The binder covers a mostly helical face of the acyl carrier protein of Desulfitobacterium hafniense, where a patch of hydrophobic side chains lies among glutamates and aspartates. The binder is a nanobody. Every structure and effect described here is predicted, and none rests on a binding measurement.

Target: MSVFDKVKSIVVDQLGVEEDEITLETTFADLNADSLDIVELIMALEEEFDLDIPDEDAEKIRNVGDAVNYIKENQ

Starting nanobody: QVQLVESGGGVVQPGRSLRLSCAASGFISSIKAMGWYRQAPGKQRELVASIYRILGVTNYADSVKGRFTISRDNSKNTMYLQMNSLKPEDTAVYYCATITRLSERYLEADHWGQGTQVTVSS

Numbering runs sequentially along each chain, not by an antibody scheme. Substitutions are always in the binder.

Problem: Binder Lys32, in CDR1, forms a salt bridge with target Glu46. What does K32R do?

Solution: It ranks about the same and is not kept. Arginine bridges to target Glu46 and Asp52, touches Met43 and hydrogen-bonds to the Leu51 backbone, yet the added contacts bring no clear gain.

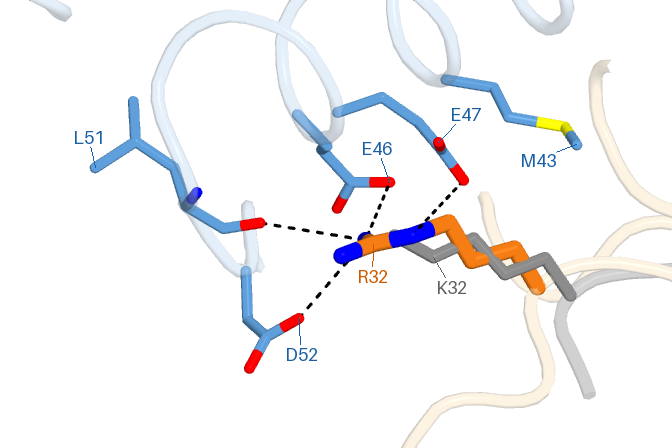
K32R, with the old side chain gray, the new one orange, and target Met43, Glu46, Leu51 and Asp52 blue. Each close-up shows one of several predicted models, with close polar atoms joined by dashes; some don't hold up in repeat predictions, and the text doesn't count them.

Problem: In CDR2, Ile54 lies against target Val39 and Ile42, and binder Leu55 against target Asp55 and Glu59. Arg105 of CDR3 grazes target Gln14 and Gly16. How does I54W/L55F/R105K fare?

Solution: It ranks higher and becomes the best design so far. The tryptophan keeps the isoleucine's partners, adds target Met43, Glu46, Asp55 and Ala58, and hydrogen-bonds to the Ile53 backbone. The phenylalanine covers target Val39, Ile42, Ala58 and Glu59, while the lysine stays peripheral. The rings probably bury more hydrophobic surface, though this step isolates no single substitution.

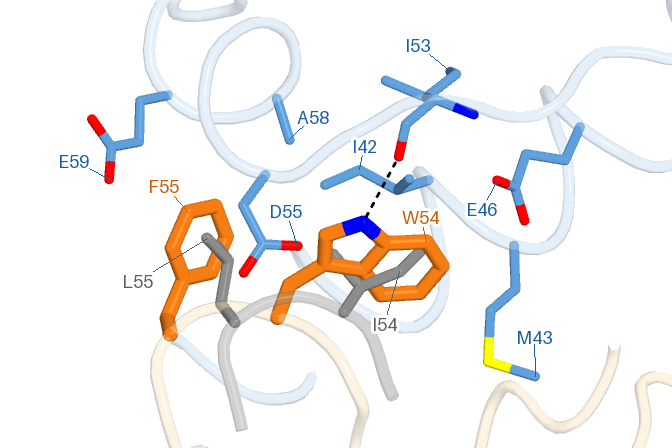
I54W and L55F beside target Ile42, Met43, Glu46, Ala58 and Glu59.

Problem: In CDR3, Ile99 grazes target Met43, Arg101 contacts target Ala44 and pairs with Glu47, and Leu107 rests on target Glu40 and Met43. What follows from I99N/R101T/L107F?

Solution: The variant ranks far lower and cannot be placed reliably on the target. Threonine cannot replace the arginine's salt bridge, which is one possible cause.

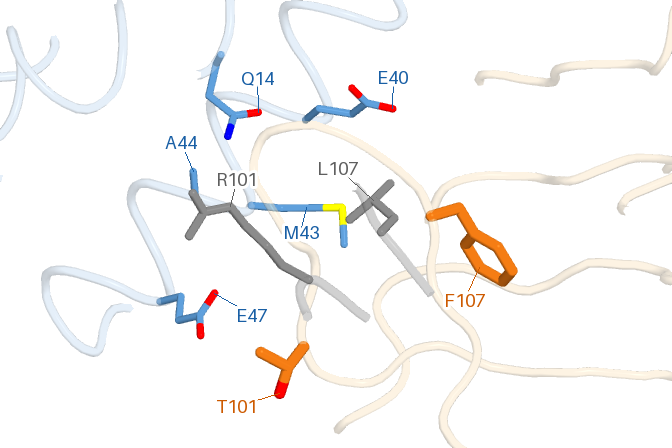
R101T and L107F, laid onto the earlier pose, near target Glu40, Met43 and Glu47.

Problem: Binder Phe55 covers target Val39, Ile42 and Ala58, along with acidic Glu59. How does F55K compare?

Solution: It is predicted to bind far more weakly, and its position becomes uncertain. Despite the nearby acid, this site seems to need nonpolar cover more than a positive charge.

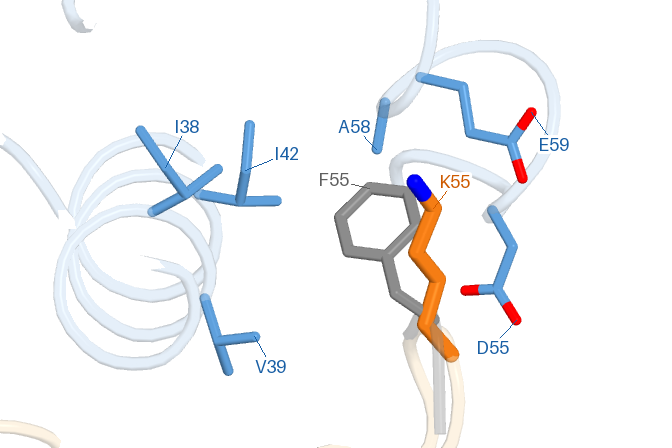
F55K among target Val39, Ile42, Ala58 and Glu59.

Problem: Tyr52 of CDR2 lies over target Leu36, Val39 and Met43. Binder Thr100 skims that methionine, and binder Arg101 pairs with target Glu47. What about Y52M/T100Y/R101Y?

Solution: The combination is predicted to be very damaging, and no dependable arrangement emerges. A lost ring, a lost salt bridge or crowding from the new tyrosines could each be responsible.

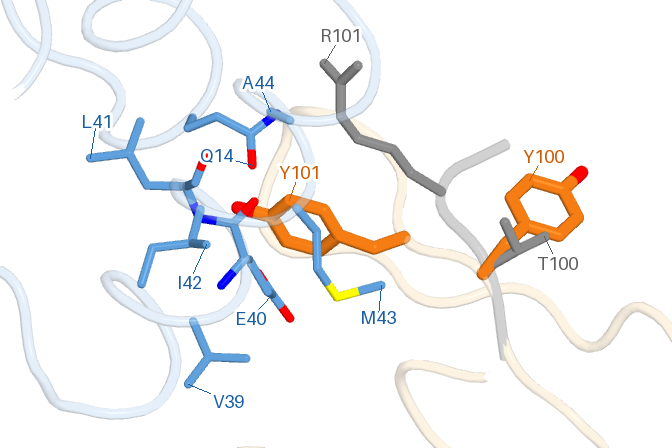
T100Y and R101Y, overlaid on the earlier pose, near target Gln14, Glu40, Met43 and Ala44.

Problem: F55V puts a small hydrophobic residue where the ring meets target Val39, Ile42, Ala58 and Glu59. What happens?

Solution: The design ranks far lower, with no settled binding mode. Hydrophobic character alone appears insufficient, as valine is probably too short to span this patch.

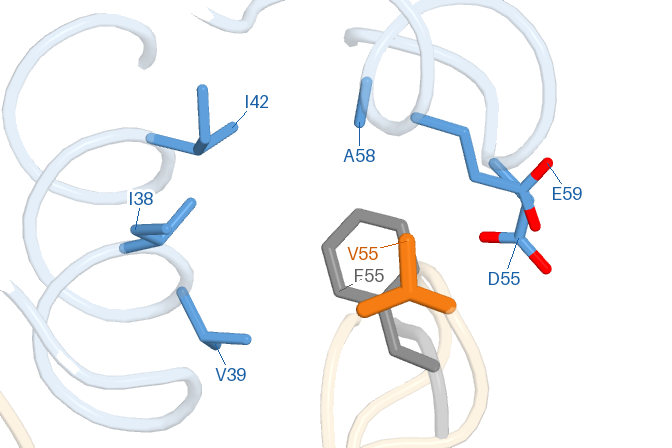
F55V facing target Val39, Ile42, Ala58 and Glu59.

Problem: Arg53 of CDR2 bridges to target Glu46, Asp52 and Asp55. Binder Phe55 sits on the hydrophobic patch, and binder Ile99 at its edge. Where does R53Q/F55Y/I99M rank?

Solution: It ranks lower, and its contacts cannot be assigned with confidence. Removing a charge or burying tyrosine's hydroxyl might account for that.

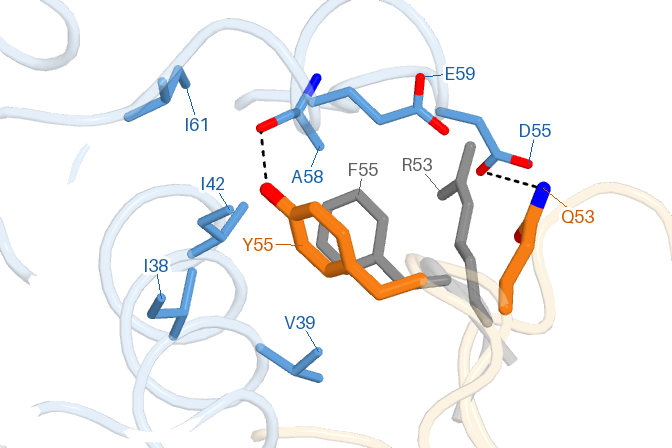
R53Q and F55Y with target Ile38, Ile42, Asp55 and Glu59.

Problem: R53G alone removes the side chain that pairs with those target acids. What is the effect?

Solution: The variant is predicted to bind worse and has no well-defined placement. Lost charge pairing is a likely reason, although glycine may also loosen the loop.

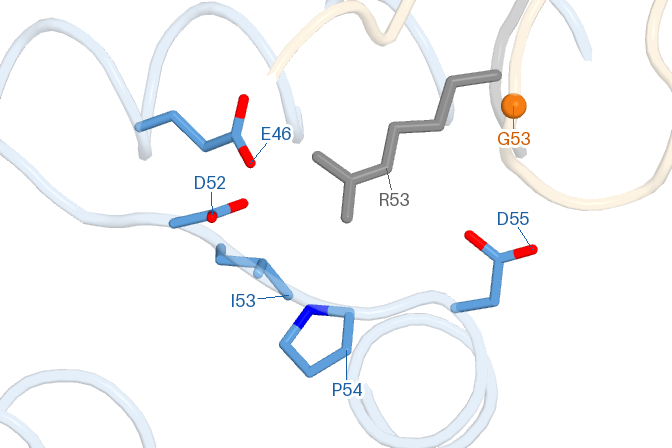
R53G near target Glu46, Asp52 and Asp55.

Problem: Val57 of CDR2 touches target Ser35, Leu36 and Val39. What does one more carbon, V57L, do?

Solution: It is predicted to bind far more tightly and is carried forward. Leucine meets the same residues, perhaps filling the space more snugly. Binder Phe55 gains contact with target Ile38 and a backbone hydrogen bond to Asp55, suggesting that the loop settles differently, while binder Arg53 loses its bridge to that aspartate.

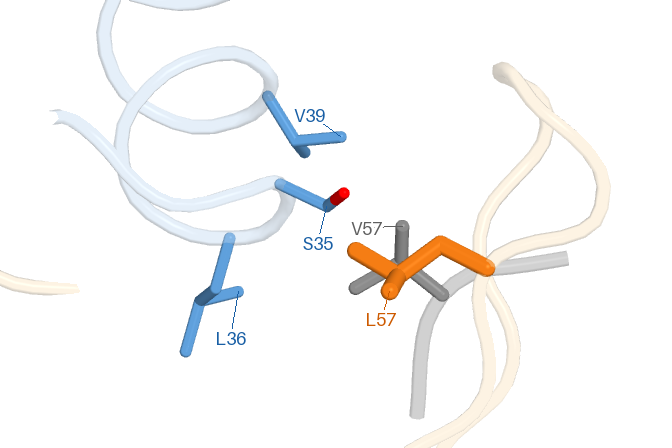
V57L against target Ser35, Leu36 and Val39.

Problem: Binder Tyr52 now rests on target Leu36 and Val39, binder Arg53 pairs with target Asp52, and binder Phe55 spans the patch from target Ile38 to Glu59. How does Y52L/R53S/F55V do?

Solution: It ranks far lower, without a trustworthy model of the complex. This fits the earlier cost of F55V alone, though the other two truncations may contribute.

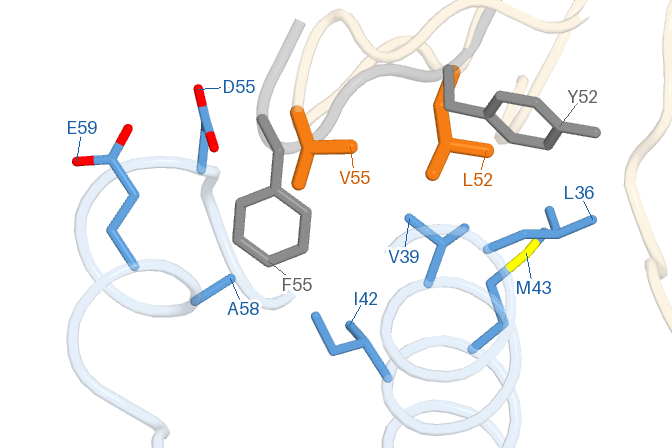
Y52L and F55V, placed on the earlier pose, with target Leu36, Val39, Ile42 and Ala58.

Problem: Binder Lys32 touches target Met43 and bridges to Glu46 and Asp52, sharing the aspartate with binder Arg53. Asn59 of CDR2 has no steady partner. What comes of K32Y/R53N/N59S?

Solution: Predicted binding is far worse, and the orientation is unresolved. Stripping two positive charges from beside an acidic cluster is a plausible cause.

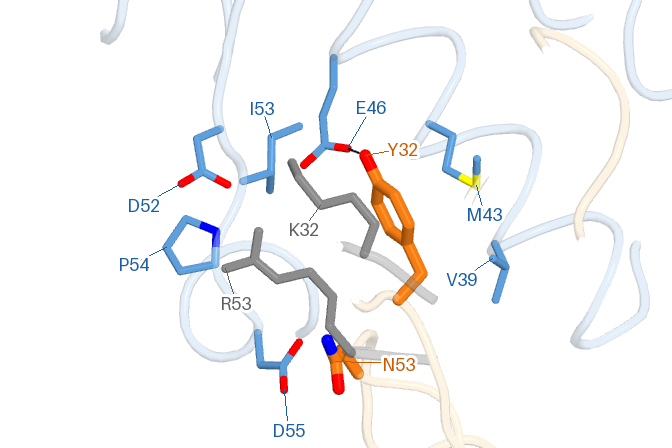
K32Y and R53N near target Met43, Glu46 and Asp52.

Problem: Binder Arg53 pairs with target Asp52, binder Leu57 covers target Ser35, Leu36 and Val39, and Ala109 of CDR3 makes no lasting contact. What does R53K/L57A/A109P give?

Solution: The design ranks lower. The lysine bridges to target Glu46 and Asp52, but the new alanine hardly reaches target Val39, and the proline finds no partner. Lost packing at binder position 57 seems the likeliest explanation.

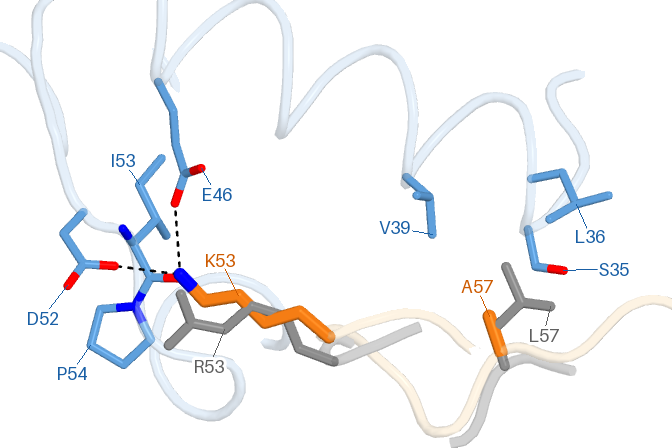
R53K and L57A with target Leu36, Val39, Glu46 and Asp52.

Problem: Ser103 of CDR3 has no stable contact with the target. Does S103D matter?

Solution: It is predicted to be tolerated, ranking about the same, and is not adopted here. The aspartate also makes no steady contact, which may spare it repulsion from the target's acids.

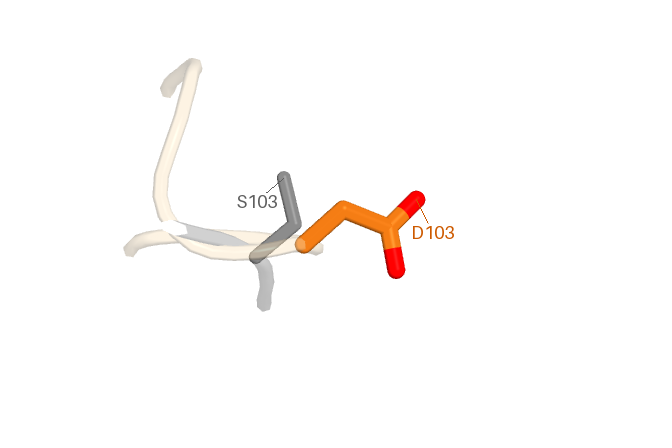
S103D, with no target residue close enough to be drawn.

Problem: Binder Leu102 and Ser103 lack steady partners, while binder Glu104 makes a backbone hydrogen bond to target Gln14 and lies near Asp13. How does L102V/S103D/E104R compare?

Solution: It is predicted to be advantageous, and all three substitutions enter the best design so far. The new arginine bridges to target Glu48, the other two residues stay off the interface, and binder Arg53 regains target Glu46. Trading repulsion for attraction probably helps, though E104R is not tested alone.

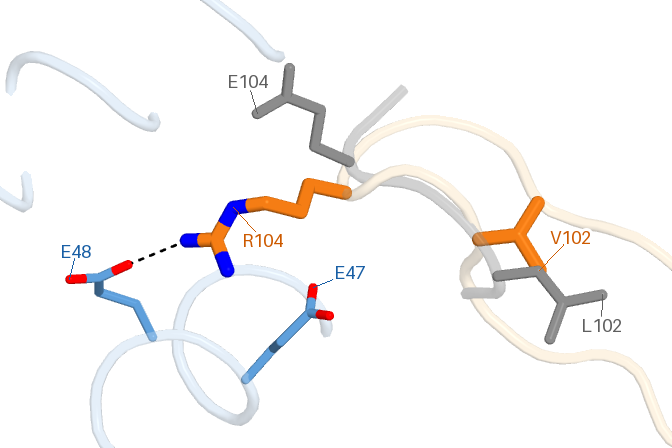
L102V and E104R with target Glu47 and Glu48.

Problem: Binder Trp54, Phe55 and Leu57 together cover the target helix from Ser35 to Glu46 and reach across to Ala58. What does W54I/F55L/L57M do?

Solution: The variant is predicted to bind more weakly. Methionine keeps the partners of binder Leu57, but the isoleucine touches only target Val39, Ile42 and Met43, and the new leucine only target Asp55 and Glu59. The smaller side chains presumably leave hydrophobic surface uncovered.

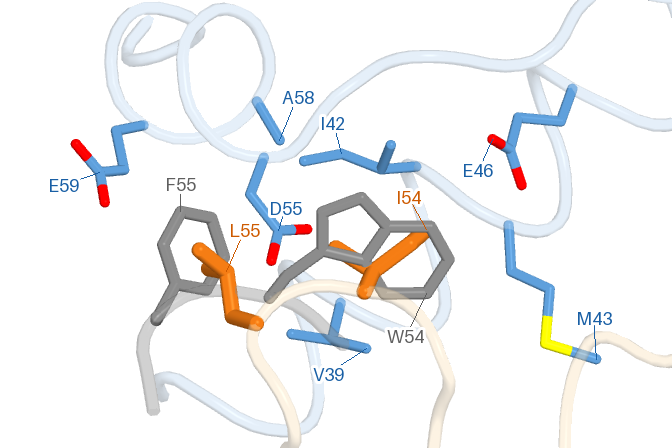
W54I and F55L beside target Val39, Ile42, Met43, Asp55 and Glu59.

Problem: Binder Tyr52 lies on target Leu36 and Val39, binder Ile99 brushes target Met43, and binder Arg104 pairs with target Glu48. What about Y52R/I99L/R104T?

Solution: It ranks far lower, and no convincing docked structure results. A charge placed on hydrophobic residues and a missing salt bridge could both count against it.

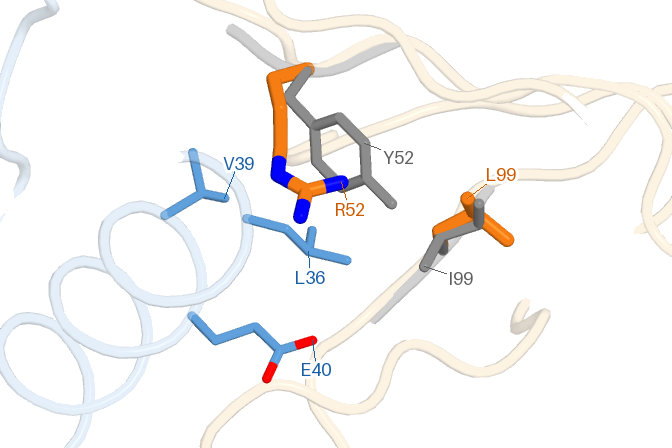
Y52R and I99L, superposed on the earlier pose, near target Leu36, Val39 and Glu40.

Problem: Binder Leu57 covers target Ser35, Leu36 and Val39. Binder Arg101 lies along target Met43 and Ala44, pairs with Glu47 and hydrogen-bonds to Gln14, which binder Lys105 just reaches. How does L57A/R101K/K105N fare?

Solution: It is predicted to bind far worse. The alanine and lysine make only glancing contacts, the asparagine has no steady one, and binder Arg104 loses target Glu48. Charge alone may not replace arginine's reach and hydrogen bonding, but L57A may explain much of the drop.

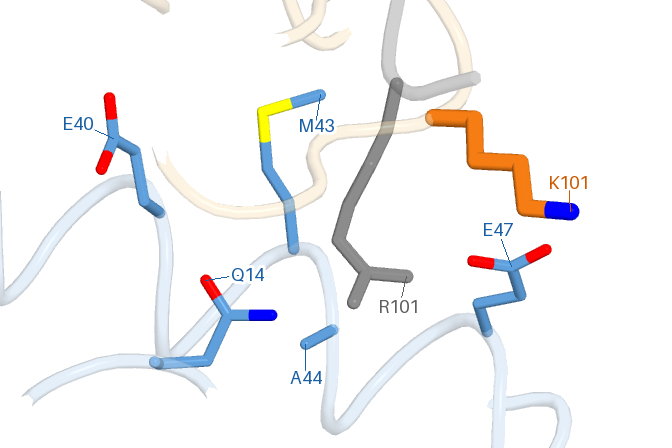
R101K near target Gln14, Met43, Ala44 and Glu47.

Problem: Binder Trp54 contacts target Val39, Ile42, Met43, Glu46, Asp55 and Ala58, and hydrogen-bonds to the Ile53 backbone. What does W54I do by itself?

Solution: It ranks lower. Isoleucine retains target Val39, Ile42 and Met43 but loses the rest, including the hydrogen bond. The indole's breadth and its NH group probably both suit this site.

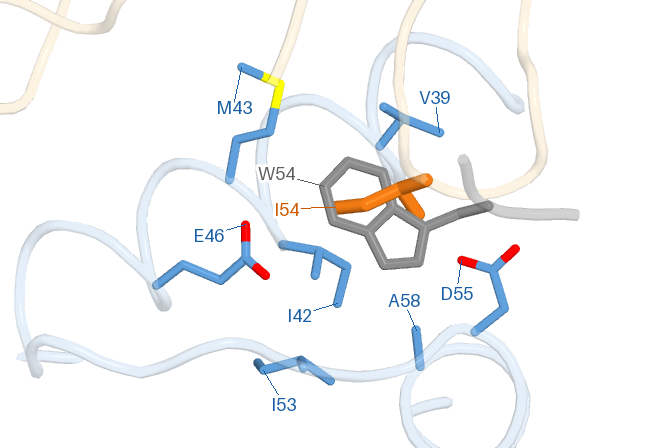
W54I among target Val39, Ile42, Met43, Glu46 and Ile53.

The best design overall carries I54W/L55F/V57L/L102V/S103D/E104R/R105K. It ranks far higher than the start, and its interface is predicted with confidence.

Final nanobody: QVQLVESGGGVVQPGRSLRLSCAASGFISSIKAMGWYRQAPGKQRELVASIYRWFGLTNYADSVKGRFTISRDNSKNTMYLQMNSLKPEDTAVYYCATITRVDRKYLEADHWGQGTQVTVSS

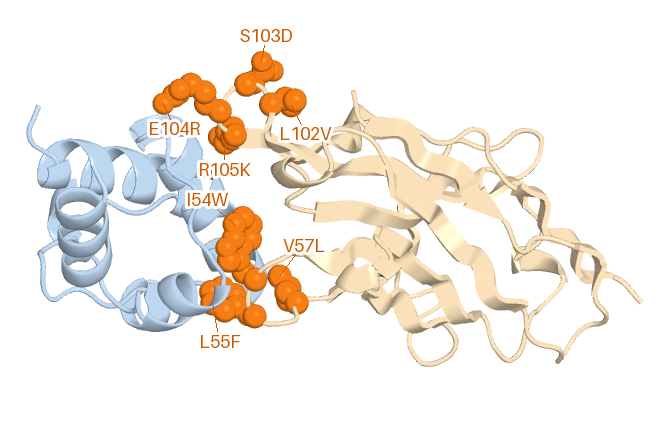
The final complex, with the target pale blue, the binder pale orange and the side chains that differ from the start as orange spheres.

The predictions favor a hydrophobic CDR2 core flanked by positive charges. Single substitutions support tryptophan at binder position 54 and phenylalanine at 55, both over target Val39 and Ile42, and leucine at binder position 57, over target Leu36 and Val39. Binder Tyr52 and Leu107 extend this cover, although they are changed only in combinations.

Around that core, the models favor binder Lys32 and Arg53 facing target Glu46 and Asp52, binder Arg101 facing target Glu47, and binder Arg104 facing target Glu48, with the last two supported only by combined substitutions. They disfavor shrinking the core side chains, putting a charge on the hydrophobic patch, and removing the basic residues that meet the target's acidic rim.